# Side-chain changes in a minibinder against a MarR family regulator

The target, a MarR family transcriptional regulator from Pseudomonadota: MPDSPRVRFGSLLSQASRAWRRAVNRRLQPYGLTEATWLPLVRLSRAQTPMRQKDLAASLGLDGSSVVRLLDALQAAGLITRREEDGDRRAKAIVLTAQGQATVEQVEQVAAQVRAAALADISDRELRRAFDLLQGIVLRLEAETGTEDVQ

The starting design, a 93-residue minibinder: QNAYERLRANHFVWMAESEEHYNKLLAEAGNDEKLVQKILADFLADVRGFVAKEYAGLDPDDPFYEEALGGIKDILDEAAEQAQGILNKVRAQ

The predicted pose of the binder on its target:
């Protein structure tokens, strides 16, 4: 059976993620924002404790030199600051500025528009079932990497 | 890291640096349409250079090669849309 949903599921997930990202980016274009700006800021705003550079790098899939360049650009744009924690210069926390916070609020408004458009005809029950299915896949695949290390 | 993940990471950092640079130039240009057009032409040339480098580095045997090609097309399309949107806004002033 060519084109089986089981065979194509992974590529469909990739396509859906890209389509969602493009929908957000299109709506943010009039404000001069791209994913390179809004994604790091949203990640920082949603963290329950201030993120360190290594945490943000892991969240974005960036290596250490790449995340330094990203942070330098965001700081130059006035969107973040870095502060030392407990006097350790290597343990700097990343903090949103007032301008960074305002940017996140705008992104959240756009995100709500995309959700409304993308999920318009999906019932709460269908959405819950889809969410649980995807979450289960994530947990199962992450357990393969995490639990294999816990022996 | 697969070809698509590498493209996305490289583009992410490159775009953050480009965005900071070009937004500063655009702010200085204000509503000067000729200067804005020049800045945007330079931006699009830089995007094409970035894409050319990423394309040259793609391994056709990578299992995510087609996803990476799609990502390259998305980068070009989005940059063109962004540049046109900025120019249209300046022309409406």
């Amino acid at each position: 059976m060519p084109d089986s949903p089981r065979v194509r599921f992974g590529s469909l997930l990739s396509q859906a993620s890209r389509a969602w990202r493009r929908a957000v980016n299109r709506r943010l274009q009039p404000y001069g924002l791209t994913e390179a700006t809004w994604l790091p800021l949203v990640r920082l705003s949603r963290a329950q404790t201030p993120m360190r550079q290594k945490d943000l790098a892991a969240s974005l899939g960036l290596d250490g030199s790449s995340v330094v360049r990203l942070l330098d650009a965001l700081q130059a744009a006035g969107l973040i600051t870095r502060r030392e924690e407990d006097g350790d210069r290597r343990a700097k926390a990343i903090v949103l500025t007032a301008q960074g916070q305002a940017t996140v609020e705008q992104v959240e408004q756009v995100a709500a528009q995309v959700r409304a458009a993308a999920l318009a005809d999906i019932s709460d029950r269908e959405l819950r079932r889809a969410f649980d299915l995807l979450q289960g896949i994530v947990l199962r695949l992450e357990a393969e990497t995490g639990t294999e290390d816990v022996q | 890291q697969n070809a698509y993940e590498r493209l996305r990471a490289n583009h992410f950092v490159w775009m953050a640096e480009s965005e900071e640079h070009y937004n500063k130039l655009l702010a200085e240009a204000g509503n000067d349409e000729k200067l804005v057009q020049k800045i945007l032409a330079d931006f699009l040339a830089d995007v094409r250079g970035f894409v050319a480098k990423e394309y040259a580095g793609l391994d056709p045997d990578d299992p995510f090669y087609e996803e990476a090609l799609g990502g390259i097309k998305d980068i070009l399309d989005e940059a063109a849309e962004q540049a046109q949107g900025i120019l249209n806004k300046v022309r409406a002033q």

The site is mostly helical. Binder helix 1 lies against a largely nonpolar patch that includes target Ala36, Leu39, Leu60 and Leu62, while helix 3 faces target Arg18, Arg21 and Arg22. All structures and outcomes here are computed predictions, untested by experiment.

Each round mutates the baseline, the best design so far. Residues belong to the binder unless marked as the target's.

## Round 1

Does aspartate in place of Glu78 weaken or strengthen the predicted association?

Result: It does neither. The shorter acid trades a salt bridge with target Arg21 for one with target Arg22, so the neighbouring arginine may compensate.

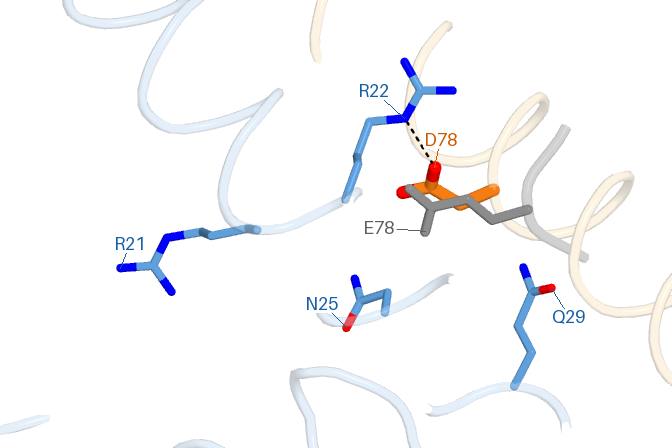
Aspartate (orange) in place of Glu78 (gray), with target Arg21, Arg22, Asn25 and Gln29 in blue. Each close-up shows one of several predicted models, with close polar atoms joined by dashes; a bond that most other predictions lack is treated as absent in the text.

## Round 2

Is the variant with tyrosine in place of Glu19 predicted to be the better binder?

Result: No, it is predicted to be comparable. Tyrosine still rests against target Thr34 but gives up hydrogen bonds to target Thr34 and Thr37. A new contact between Ala16 and target Leu70 may offset the loss.

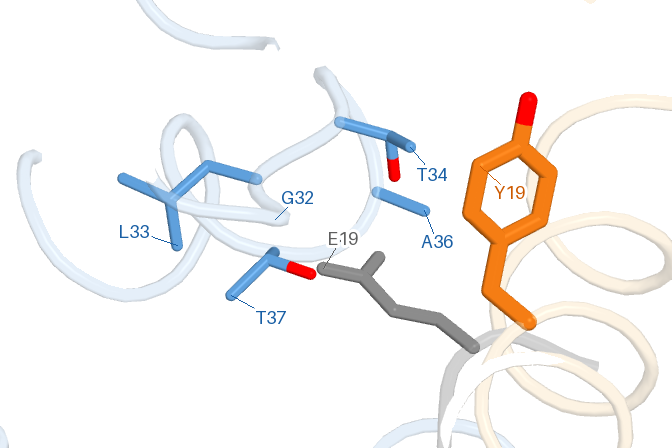
Tyrosine in place of Glu19, near target Thr34 and Thr37.

## Round 3

With aspartate in place of Phe12 and tyrosine in place of Glu67, is predicted binding worse than the baseline's?

Result: Yes, far worse. Phe12 sits among target Glu35, Ala36, Leu39, Pro40 and Leu60, whereas Glu67 only grazes target Ser11. The variant cannot be placed reliably. Burying a charge in the nonpolar patch is the likelier cause, though neither mutation is tested alone.

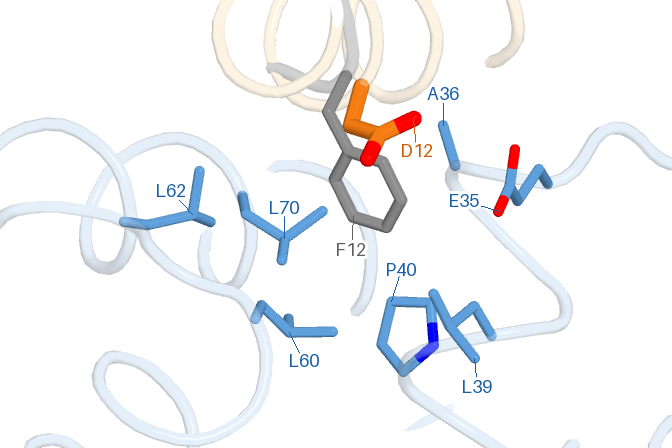
Aspartate in place of Phe12, overlaid on the earlier pose, near target Ala36, Leu39 and Leu60.

## Round 4

Is modelled binding worse or better with glutamine in place of both Asn23 and Gly70?

Result: Neither; it is about the same. Position 23 still only brushes target Gly32. Gln70 leans more fully on target Arg18, without evident benefit.

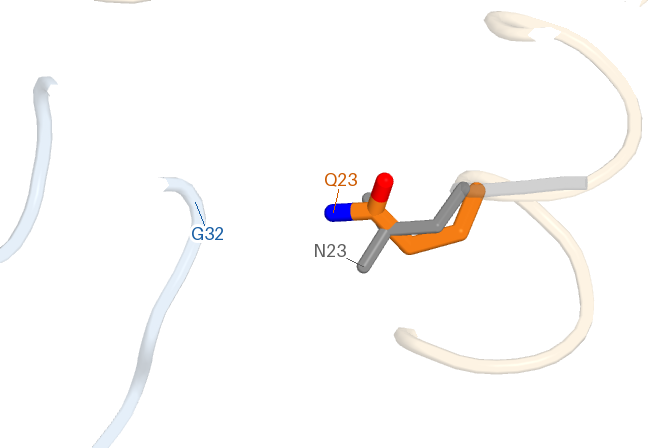
Glutamine in place of Asn23, near target Gly32.

## Round 5

Does tyrosine in place of Glu17 weaken or strengthen the computed association?

Result: It does neither. Glu17 lies against target Arg69 and forms a salt bridge with it, while tyrosine only skims target Arg69 and Asp72. The bridge appears dispensable in this design.

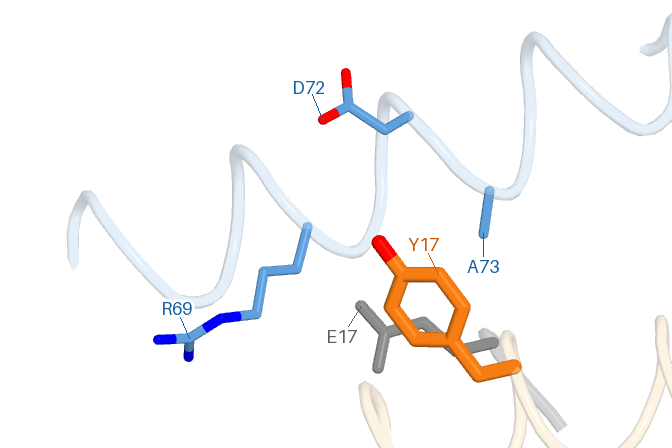
Tyrosine in place of Glu17, near target Arg69 and Asp72.

## Round 6

Is a better binder predicted with aspartate in place of both Glu20 and Glu78?

Result: No, a comparable one. Position 20 loses touch with target Ala76, and Asp78 again switches from target Arg21 to Arg22. New contacts elsewhere, with target Gly32 and Leu33, may balance the losses.

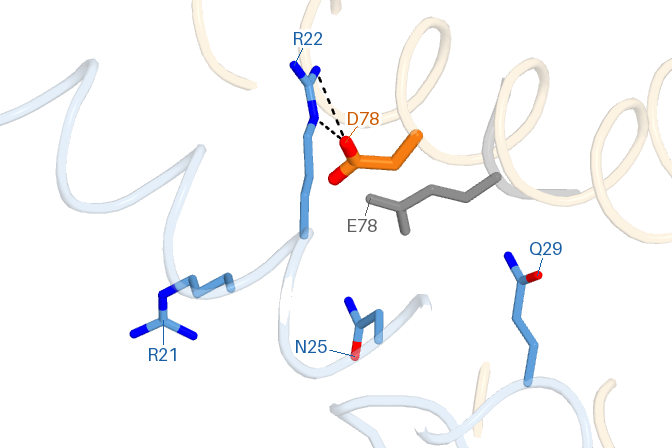
Aspartate in place of Glu78, near target Arg21 and Arg22.

## Round 7

Is the variant with asparagine in place of Gln82 expected to bind worse than the baseline?

Result: No, they are comparable. The shorter amide sits more closely against target Gln29, while Phe12 loses contact with target Leu60.

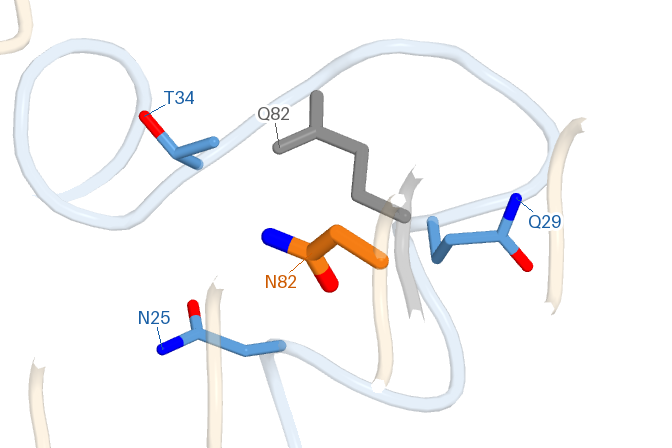
Asparagine in place of Gln82, near target Gln29 and Thr34.

## Round 8

Is predicted binding worse or better with glutamine in place of Val13 and serine in place of Asp74?

Result: Much worse. Val13 nestles against target Leu62, Ser66 and Arg69, and Asp74 pairs with target Arg18 and Arg22. The variant has no dependable bound arrangement. Losing either the nonpolar fit or the charge pairing could be responsible.

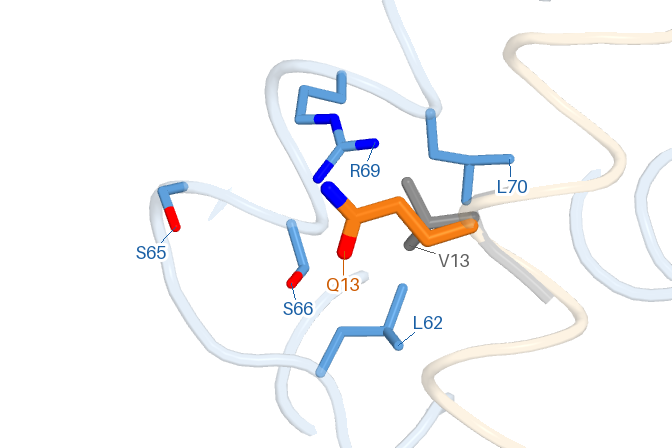
Glutamine in place of Val13, overlaid on the earlier pose, near target Leu62, Ser66 and Arg69.

## Round 9

Does tryptophan in place of Ala9 weaken or strengthen the modelled association?

Result: It weakens it. Alanine lightly touches target Gly61 and Leu62 in a loop. With tryptophan the binder's placement is uncertain, perhaps because the large ring lacks room.

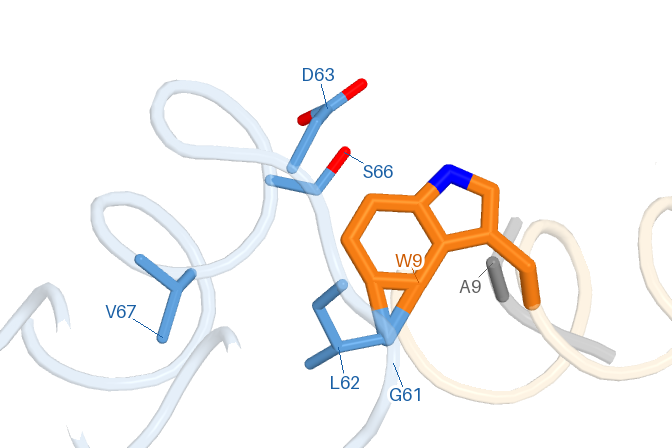
Tryptophan in place of Ala9, near target Gly61 and Leu62.

## Round 10

Is a better binder predicted with glutamine in place of Met15 and alanine in place of Gly70?

Result: Yes, and it becomes the baseline. Gln15 keeps methionine's contacts with target Thr34 and Ala36 and adds a hydrogen bond to the latter's backbone. Ala70, like glycine, hardly reaches target Arg18, but alanine generally steadies a helix. Either mutation could supply the gain.

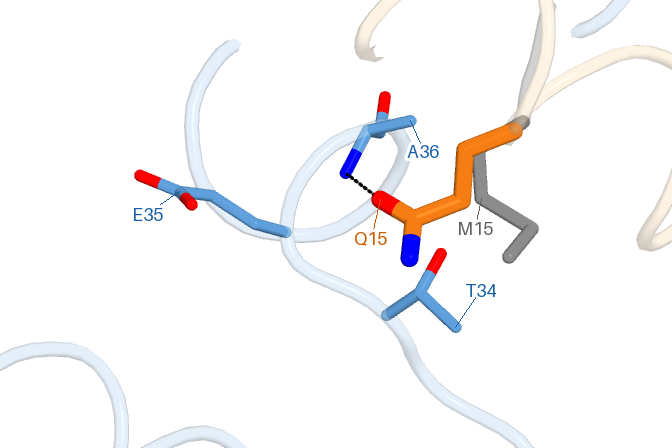
Glutamine in place of Met15, near target Thr34 and Ala36.

## Round 11

With tyrosine in place of Glu17 and histidine in place of Gln82, is computed binding worse than the baseline's?

Result: Yes, worse. Tyr17 replaces the salt bridge to target Arg69 with a hydrogen bond to its backbone, and position 82 shifts from target Gln29 to Gly32. Tyrosine alone is neutral in round 5, which suggests histidine or the combination is at fault, although the baseline now differs.

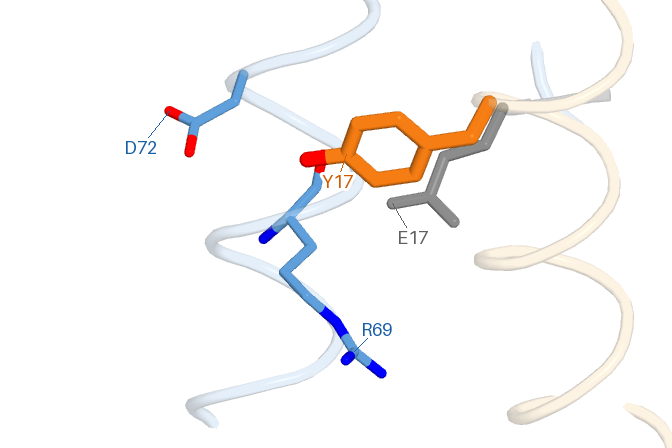
Tyrosine in place of Glu17, beside target Arg69 and Asp72.

## Round 12

Is predicted binding worse or better with leucine in place of Phe12?

Result: Far better, and Leu12 joins the baseline. Leucine keeps contact with target Glu35, Ala36, Leu39 and Leu60, but not with target Pro40, Leu62 and Leu70. Meanwhile Arg8 settles against target Arg21, and Ala70 against target Arg18. The smaller nonpolar side chain may let both helices seat better.

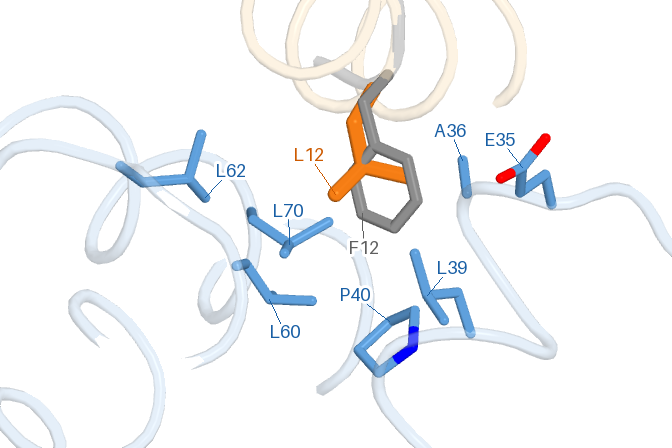
Leucine in place of Phe12, among target Glu35, Ala36, Leu39 and Leu60.

## Round 13

Do leucine in place of Val13 and glutamine in place of Glu78 weaken or strengthen the predicted association?

Result: They weaken it. Leu13, though larger, loses contact with target Leu62. In this baseline Glu78 has a salt bridge to target Arg22 and a hydrogen bond to target Asn25, and neutral glutamine keeps neither. Poorer shape or lost charge could each contribute.

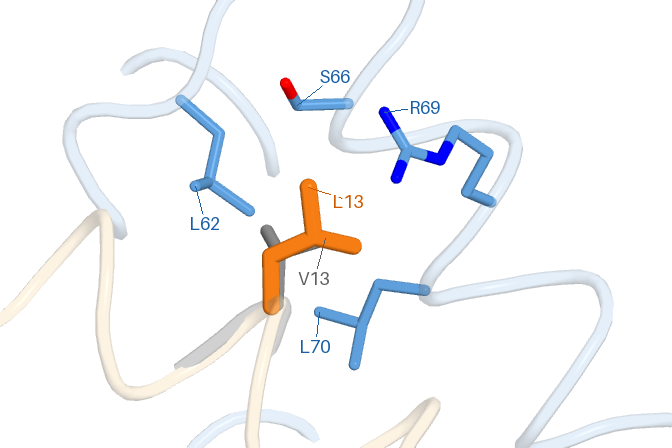
Leucine in place of Val13, near target Leu62, Ser66 and Arg69.

## Round 14

Is a better binder predicted with phenylalanine in place of Leu12 and tryptophan in place of Ala70?

Result: No, a far worse one. Phenylalanine regains its wider contacts, but Tyr4 and position 70 no longer rest on target Arg18, nor Arg8 on target Arg21. Undoing round 12 may explain the drop, leaving tryptophan's share unclear.

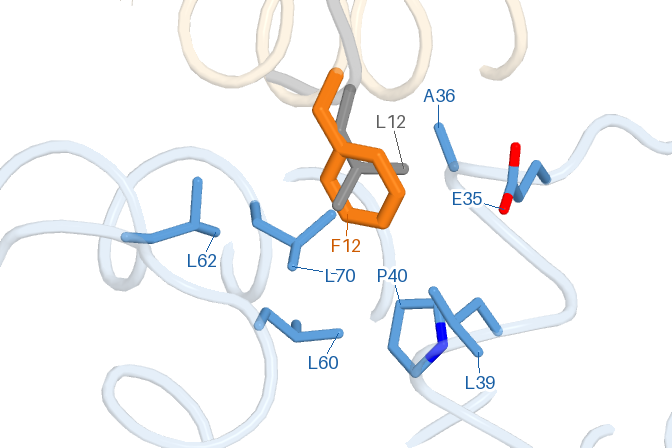
Phenylalanine in place of Leu12, among target Leu39, Pro40, Leu60 and Leu70.

## Round 15

With serine in place of Tyr4 and histidine in place of Gln15, is modelled binding worse than the baseline's?

Result: Yes, worse. Tyr4 lies against target Arg18 and hydrogen-bonds to target Arg21, whereas the small serine makes no lasting contact. His15 still touches target Thr34 and Ala36 but lacks the backbone hydrogen bond. Both losses plausibly matter.

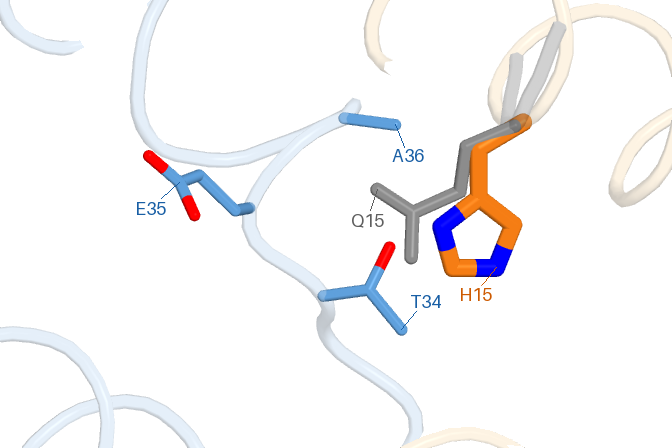
Histidine in place of Gln15, near target Thr34 and Ala36.

## Round 16

Is computed binding worse or better with methionine in place of Arg8 and aspartate in place of Glu19?

Result: Better, and both mutations are carried forward. Arg8 pairs with target Glu35 but brings its positive charge close to target Arg21. Methionine gives up the salt bridge and keeps the arginine contact, probably relieving repulsion. Asp19 preserves the hydrogen bond to target Thr34, and its contribution cannot be separated.

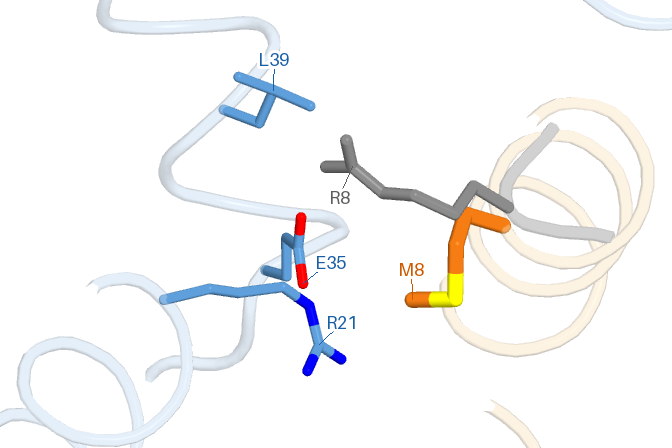
Methionine in place of Arg8, near target Arg21 and Glu35.

## Round 17

Do glutamate in place of Val13 and asparagine in place of Asp74 weaken or strengthen the expected association?

Result: They weaken it greatly. No reliable bound structure emerges. Glutamate would put a charge beside target Leu62, and asparagine cannot form salt bridges with target Arg18 and Arg22. As in round 8, either position could be the cause.

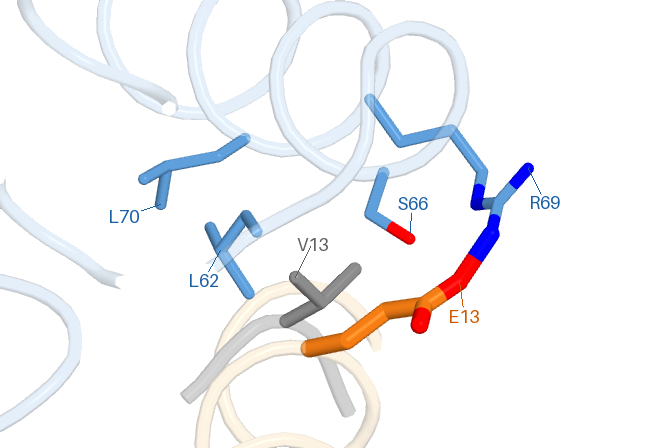
Glutamate in place of Val13, overlaid on the earlier pose, near target Leu62, Ser66 and Arg69.

## What does this target want from a binder?

The best design overall comes from round 16 and is predicted to bind far better than the start. It carries Met8, Leu12, Gln15, Asp19 and Ala70.

Its sequence: QNAYERLMANHLVWQAESDEHYNKLLAEAGNDEKLVQKILADFLADVRGFVAKEYAGLDPDDPFYEEALAGIKDILDEAAEQAQGILNKVRAQ

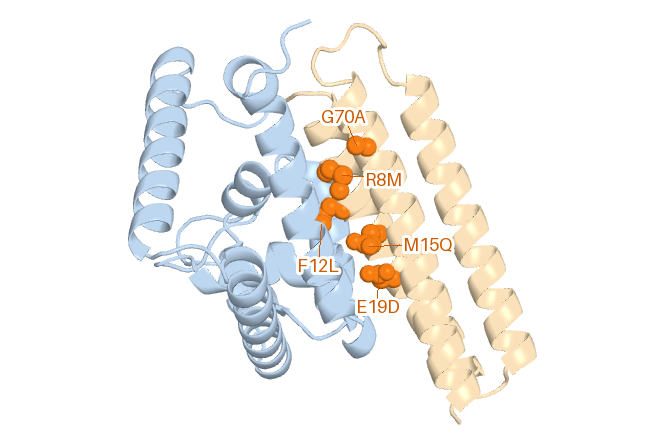
The final complex, with the target pale blue, the binder pale orange and the side chains that differ from the start as orange spheres.

On helix 1, the predictions favor nonpolar side chains of modest size. The clearest case is leucine over phenylalanine at position 12, against target Ala36, Leu39 and Leu60. Paired mutations also suggest valine at 13, uncharged methionine at 8 beside target Arg21, tyrosine at 4 against target Arg18, and glutamine at 15 to reach the backbone of target Ala36.

On helix 3, the favored design meets target Arg18, Arg21, Arg22 and Arg26 with acids at 74, 78 and 81. Either acid serves at 78 in the starting design, and 81 is never varied.

The predictions disfavor tryptophan at 9 and, with the caution due to paired mutations, polar or charged side chains at 12 and 13 and loss of the negative charge at 74 or 78.